User: What chemical problem does this site on a bacterial glutathione peroxidase pose for an antibody?

Expert: It mixes exposed prolines and aromatic rings with acidic side chains and a few arginines. A binder has to cover the nonpolar patches while accommodating the charges beside them. All structures and binding changes here are computed predictions, unconfirmed by measurement.

User: These are the sequences, numbered sequentially along each chain.

Target: MFRPTALLLLAAAGCAAPAAEPHDSFFDLSAESLAGETVDFASFSGRPVLVVNTASRCGFTPQYAGLEELHRRYGPRGLVVLGFPCNQFRGQEPGTAAEIRAFCSEEYGVTFPLMAKVEVLAGPGQSPVFADLGRRSGRLPEWNFAKYLVSPDGRSVRFFPTQVPPDDPELIAAIEAALGG

Starting antibody Fv: VH: DVQLQESGPSLVKPSQTLSLTCSVTGDSRRRGPRSWIRKFPGNRLEYMGYVERSGTTFYNPSLKSRISITRDTSKNQYYLDLNSVTTEDTATYYCANYDLDYWGQGTLVTVSA VL: DIVLTQSPATLSVTPGNSVSLSCRASQSIHSLLHWYQQKSHESPRLLIKYTSYRVSGIPSRFSGSGSGTDFTLSINSVETEDFGMYFCQQFDGDGATFGGGTKLEIK

Computed backbone of the complex, before any changes:
């Protein structure tokens, strides 16, 4: 009867734990805006970011009004709201970039940044942003208007499912905490 | 305060067109399309349709051949036309926001000879 | 075509007792279900949005639950001002559908 003795090799702790890998922070990412310009998320560093996958033809689409209210109320204190149009849930975002921008501005008065339409579900076309959010939070969107609150250092992400409205007290409390009260 | 107010006739004869106006006043942070809903005497609610600022509409399929919803954004008003009414169209008519969180007071329209 | 079926049609209750009102959808609606109260001579009043989120100003005795096709409005310790009609409503991007209503009345 053999008992293998496990030799514990102490590898040199040469991992650069405090130095971020290129994607060790959410702020190392970028995305294309709805207008086709590259948005470097480093420009948001130090600010909490609320990321939402969106759609124009969904029963949850009225949440745009509450998201705009968050943008207007908390934007001056540092909150960033980012909308990512996504057509993967019942095809409810079929429009072009111009159609999406017109709908959001005309019907809901949206002034927060909108990104180009992306895929959010796992697969070869998945947005690197949503891959990162999924890795950090353990959750991918299950429907339109899922929400991710990214900490000011870009390292922590809290998931809020679709049915959590923008005026939910727990979401508001999380935003307030991220802004330092 | 956001306020919605229905106006129009309270009595319409069969085969005529029912025409109503909704006037919207006050600050409305909950924009979106504008809706019409009606409640029948037996307390059944029926969603009739909506109109977007662009003029794009949705109509309840049961009404599609008879209904027209339009809007005038410069007046902050929108309108319901229901053609060829019968006594079965007697109802209280409401205007409301798209997500149905703000409703007008309602106006009773009776269809009778 | 989504159909919402409310039951019971009428529910008689003594004030102070608790009740549950049922709404069943003909297909999954992803928690996109709202509850309204309508008293005589008033417009409908939104109580609960998205299955379980109580609107500001609505008493805590009202709560909503459910998922998929089966949804419940619960009223703990019914008060006299709670009597009236209750409607569920869903919204799937192609317009709204209402349930047939439940009348809550004094026993």

Light Tyr53 lies against the target's Gln163, Pro165 and Asp168. Is Tyr53Trp predicted to improve on the starting design?

Expert: No, it is a large step backward. The variant cannot be placed reliably on the target, perhaps because the wider ring does not fit.

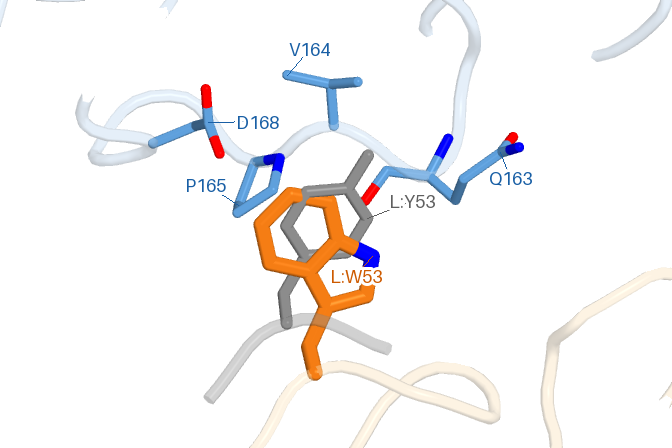
Light Tyr53Trp near target Gln163, Pro165 and Asp168, with the old side chain gray, the new one orange and the target's residues blue. Dashes in these pictures mark polar contacts in a single prediction; the text follows the consensus of the predictions, so the two can differ.

User: Light Phe91, in CDR-L3, only grazes the target's Gly59. Any predicted benefit from Phe91Asn?

Expert: Yes, and this becomes the best design so far. Asparagine also just grazes Gly59, so contacts don't explain the gain. A small polar group may suit this spot near exposed backbone.

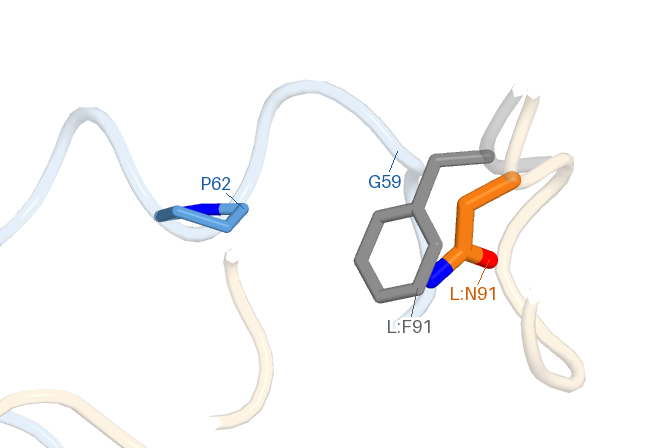
Light Phe91Asn near target Gly59 and Pro62.

User: Light Tyr53 now touches the target's Pro165 and Asp168. Does Tyr53Ile improve predicted binding?

Expert: No, it makes it worse. Isoleucine keeps only Pro165. Light Lys49 also loses the target's Pro165 and Asp167, and light Tyr50 loses Gln63, suggesting that the tyrosine helps seat its neighbors.

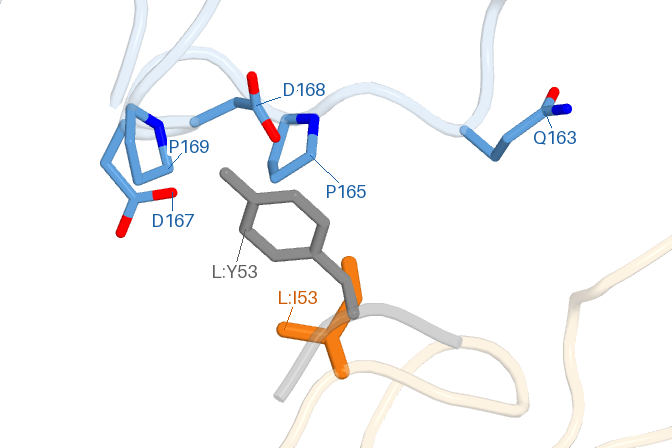
Light Tyr53Ile near target Pro165, Asp167 and Asp168.

User: Light Lys49, a framework residue, rests on the target's Pro165 and forms a salt bridge with Asp167. Describe the change in predicted affinity from Lys49Glu.

Expert: It falls. Both contacts go, and the glutamate sits near Asp167, where like charges probably repel.

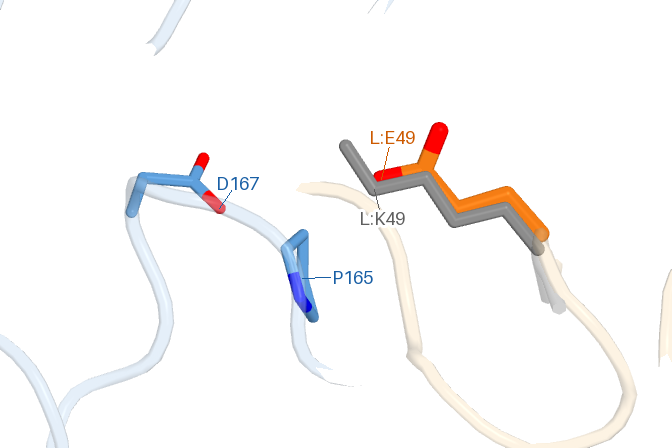
Light Lys49Glu near target Pro165 and Asp167.

User: Heavy Gly32, in CDR-H1, hydrogen-bonds backbone to backbone with the target's Glu107. Would Gly32Met change predicted binding?

Expert: Yes, it is much weaker, with no dependable binding arrangement. So close an approach probably leaves little room for a side chain.

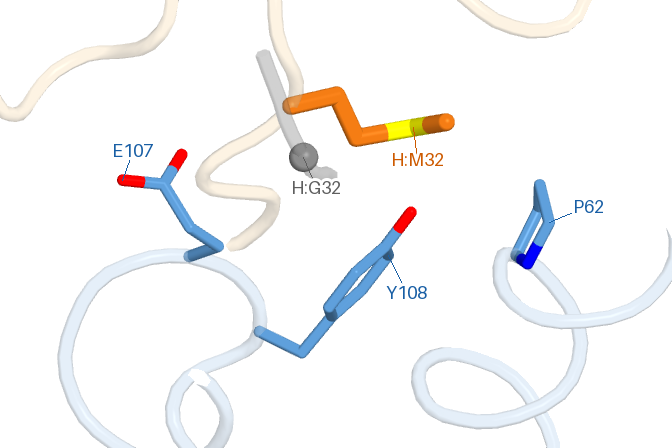
Heavy Gly32Met near target Pro62, Glu107 and Tyr108.

User: Heavy Ser54, in CDR-H2, brushes the target's Glu107. Is Ser54Pro a predicted improvement?

Expert: No, it is a large setback. Proline makes no lasting contact. Heavy Arg71 gains a salt bridge to Glu107, but heavy Arg30 loses its hydrogen bonds to the target backbone at Ser105 and Glu106. The rigid ring may distort its own loop and disturb the next.

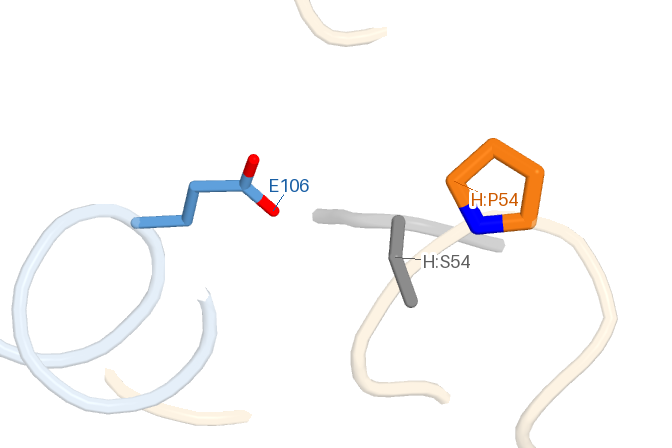
Heavy Ser54Pro near target Glu106.

User: Heavy Glu52 lies against the target's Phe103 and Glu107, despite sharing the latter's charge. Any predicted benefit from Glu52Asn?

Expert: None, it is a liability. Asparagine removes the repulsion and still touches Glu107, but loses Phe103, while light Asp92 loses a backbone hydrogen bond to the target's Gln92. Reach may matter more here than charge.

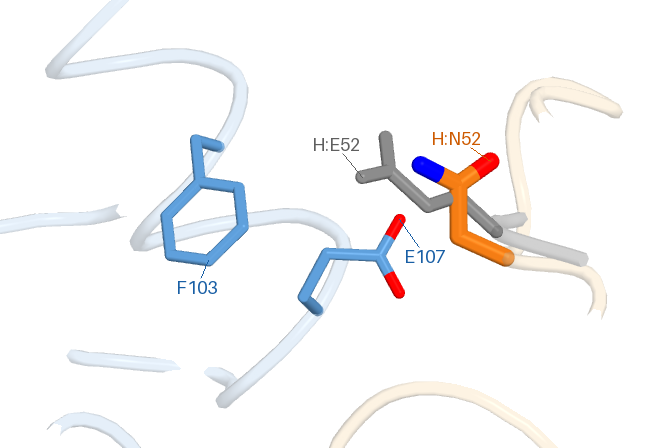
Heavy Glu52Asn near target Phe103 and Glu107.

User: Light Tyr50, in CDR-L2, contacts the target's Phe60, Gln63, Gln163 and Pro165. Does Tyr50Lys improve predicted binding?

Expert: No, it makes it far worse, and the complex has no trustworthy arrangement. A flexible, charged chain is probably a poor substitute for a flat ring among these uncharged residues.

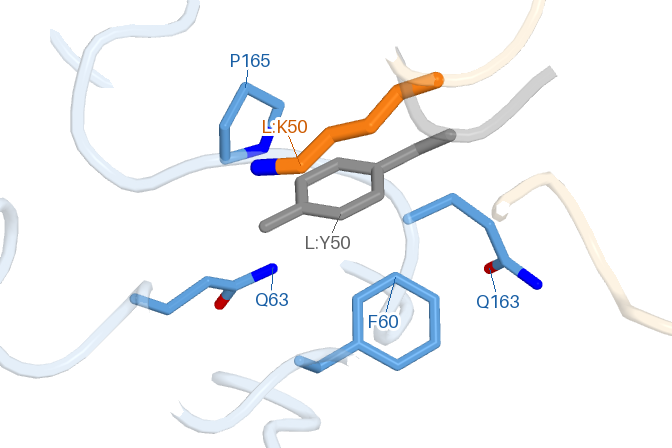
Light Tyr50Lys near target Phe60, Gln63, Gln163 and Pro165.

User: Light Gly93 skims the target's Arg57, Cys58 and Gly59. What happens to predicted affinity with Gly93Asp?

Expert: It rises, and the mutation joins Phe91Asn in the best design so far. The aspartate has no steady contact itself. Light Asn91 gains a hydrogen bond to the Gly59 backbone, while light Asp92 loses its bond to the target's Gln92. The benefit may come indirectly, from a shift in the loop.

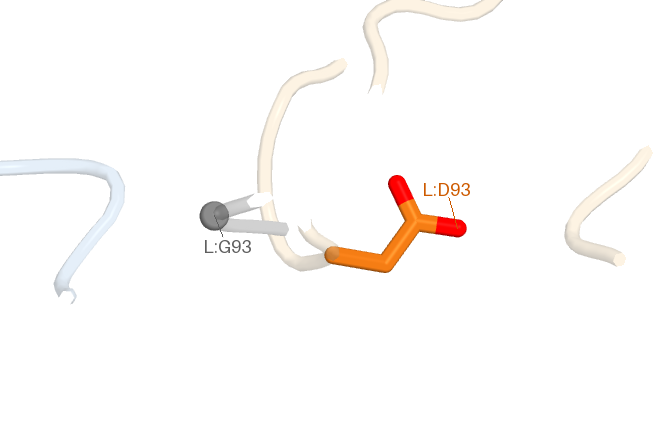
Light Gly93Asp, with the old binder laid onto the new pose and no target residue close enough to be drawn.

User: Light Leu32, in CDR-L1, sits against the target's Gly59 and Phe60. Would Leu32Val be expected to bind any differently?

Expert: Yes, much more weakly. Valine still touches both, but CDR-L3 rearranges: light Asn91 loses its bond to Gly59, and light Asp92 and Asp93 change their links to the target's Arg90 and Gln92. The contacts don't explain so large a drop, though valine may fill the space less well.

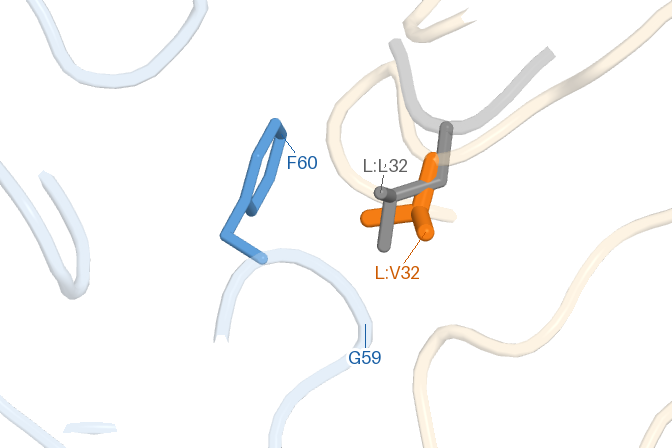
Light Leu32Val near target Gly59 and Phe60.

User: Light Tyr53 now rests only on the target's Pro165. Is Tyr53Arg predicted to beat the best design so far?

Expert: No, it is a step backward. Arginine keeps Pro165 and adds a salt bridge to Asp167, but light Lys49 loses Pro165, light Tyr50 loses Gln63, and heavy Arg30 loses its salt bridge to the target's Glu106. As with isoleucine, the neighbors seem less well seated.

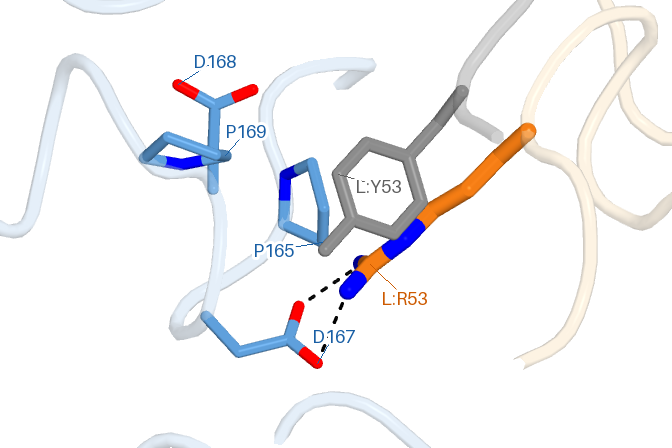
Light Tyr53Arg near target Pro165, Asp167 and Asp168.

User: Light Asp92 holds the target's Arg90 through a salt bridge and a backbone hydrogen bond. Any predicted benefit from Asp92Leu?

Expert: No benefit and no harm, so aspartate stays. Leucine leans on Arg90 and makes a backbone hydrogen bond to the target's Gln92, while light Asn91 loses its bond to Gly59. Light Asp93 takes over the salt bridge, which may compensate.

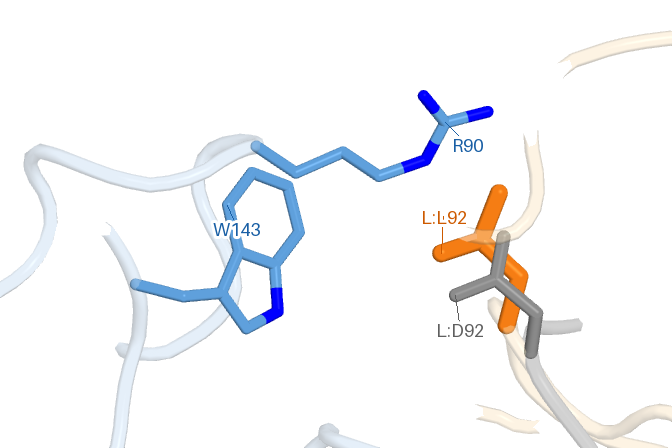
Light Asp92Leu near target Arg90 and Trp143.

User: Heavy Phe58, in CDR-H2, has no lasting contact with the target. Does Phe58Tyr improve predicted binding?

Expert: No, it is roughly neutral and is not kept. Tyrosine finds no steady partner either. Heavy Arg30 loses its salt bridge to Glu106, apparently at little cost.

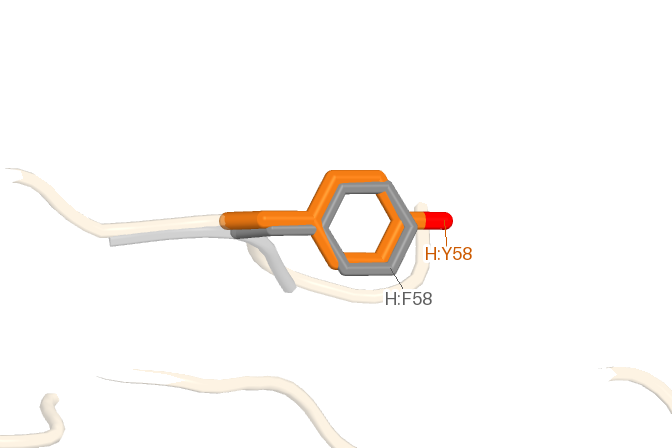
Heavy Phe58Tyr, with no target residue close enough to be drawn.

User: Heavy Gly32 still has its backbone bond to the target's Glu107. Describe the change in predicted affinity from Gly32Tyr.

Expert: It falls sharply, and no reliable complex emerges. Together with methionine, this suggests a need for glycine's small size or its backbone freedom.

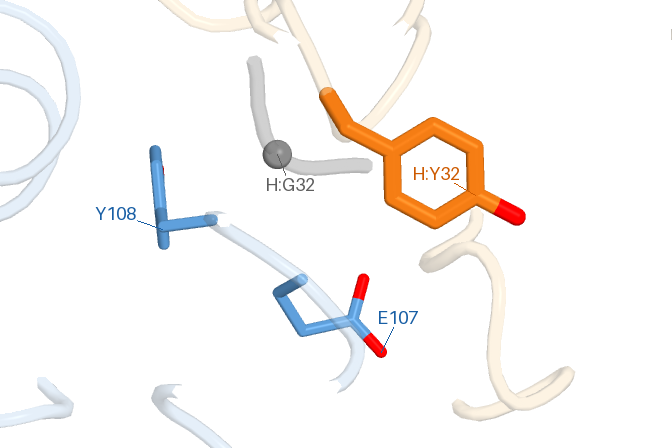
Heavy Gly32Tyr near target Glu107 and Tyr108.

User: Light Leu32 still covers the target's Gly59 and Phe60. Would Leu32Phe alter predicted binding?

Expert: Yes, it is far weaker, and the antibody's placement becomes uncertain. With both a smaller and a larger side chain faring badly, the site seems to select for leucine's shape.

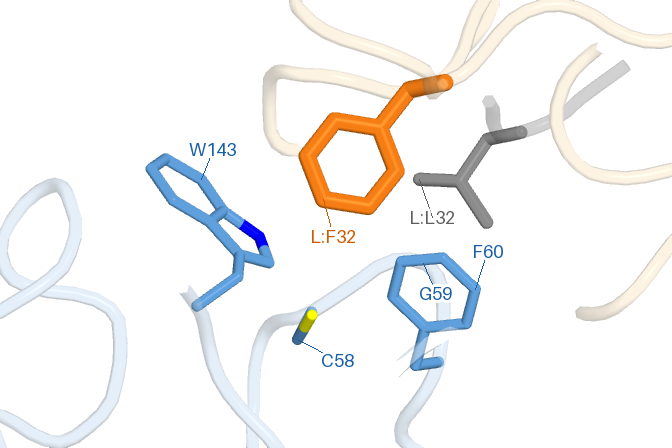
Light Leu32Phe near target Gly59, Phe60 and Trp143.

User: Which design is best overall?

Expert: The one carrying light Phe91Asn + Gly93Asp. It is predicted to bind better than the start, with a confidently modelled interface.

Final sequence: VH: DVQLQESGPSLVKPSQTLSLTCSVTGDSRRRGPRSWIRKFPGNRLEYMGYVERSGTTFYNPSLKSRISITRDTSKNQYYLDLNSVTTEDTATYYCANYDLDYWGQGTLVTVSA VL: DIVLTQSPATLSVTPGNSVSLSCRASQSIHSLLHWYQQKSHESPRLLIKYTSYRVSGIPSRFSGSGSGTDFTLSINSVETEDFGMYFCQQNDDDGATFGGGTKLEIK

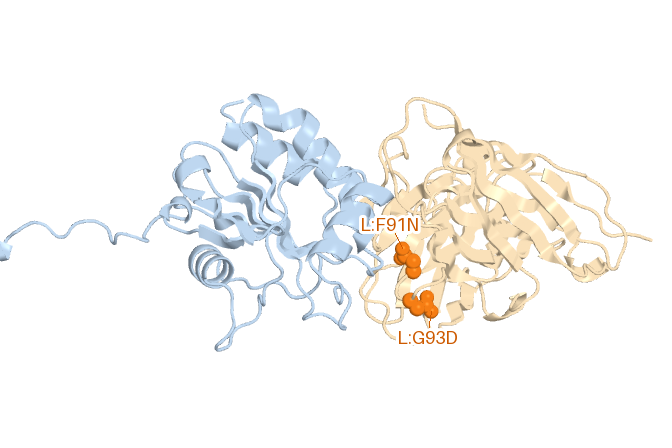
The whole final complex, with the target pale blue, the binder pale orange and the side chains that differ from the start as orange spheres.

User: What does this target want from a binder?

Expert: On the light chain, the predictions favor closely fitted packing: leucine at 32 against the target's Gly59 and Phe60, and tyrosines at 50 and 53 around Pro165. Lysine at 49 suits the nearby Asp167 better than an acid does. In CDR-L3 they favor asparagine at 91 and aspartate at 93, while 92 accepts aspartate or leucine beside the target's Arg90.

On the heavy chain, they favor glycine at 32 for the backbone approach to the target's Glu107, and glutamate at 52, which reaches Phe103. Heavy Arg30 and Arg53 hydrogen-bond to the target backbone around Glu106, though neither is tested by mutation.

They argue against bulk at heavy 32, proline at heavy 54, resizing light Leu32 and replacing either light-chain tyrosine. They also caution against trading a well-fitted side chain for an extra salt bridge.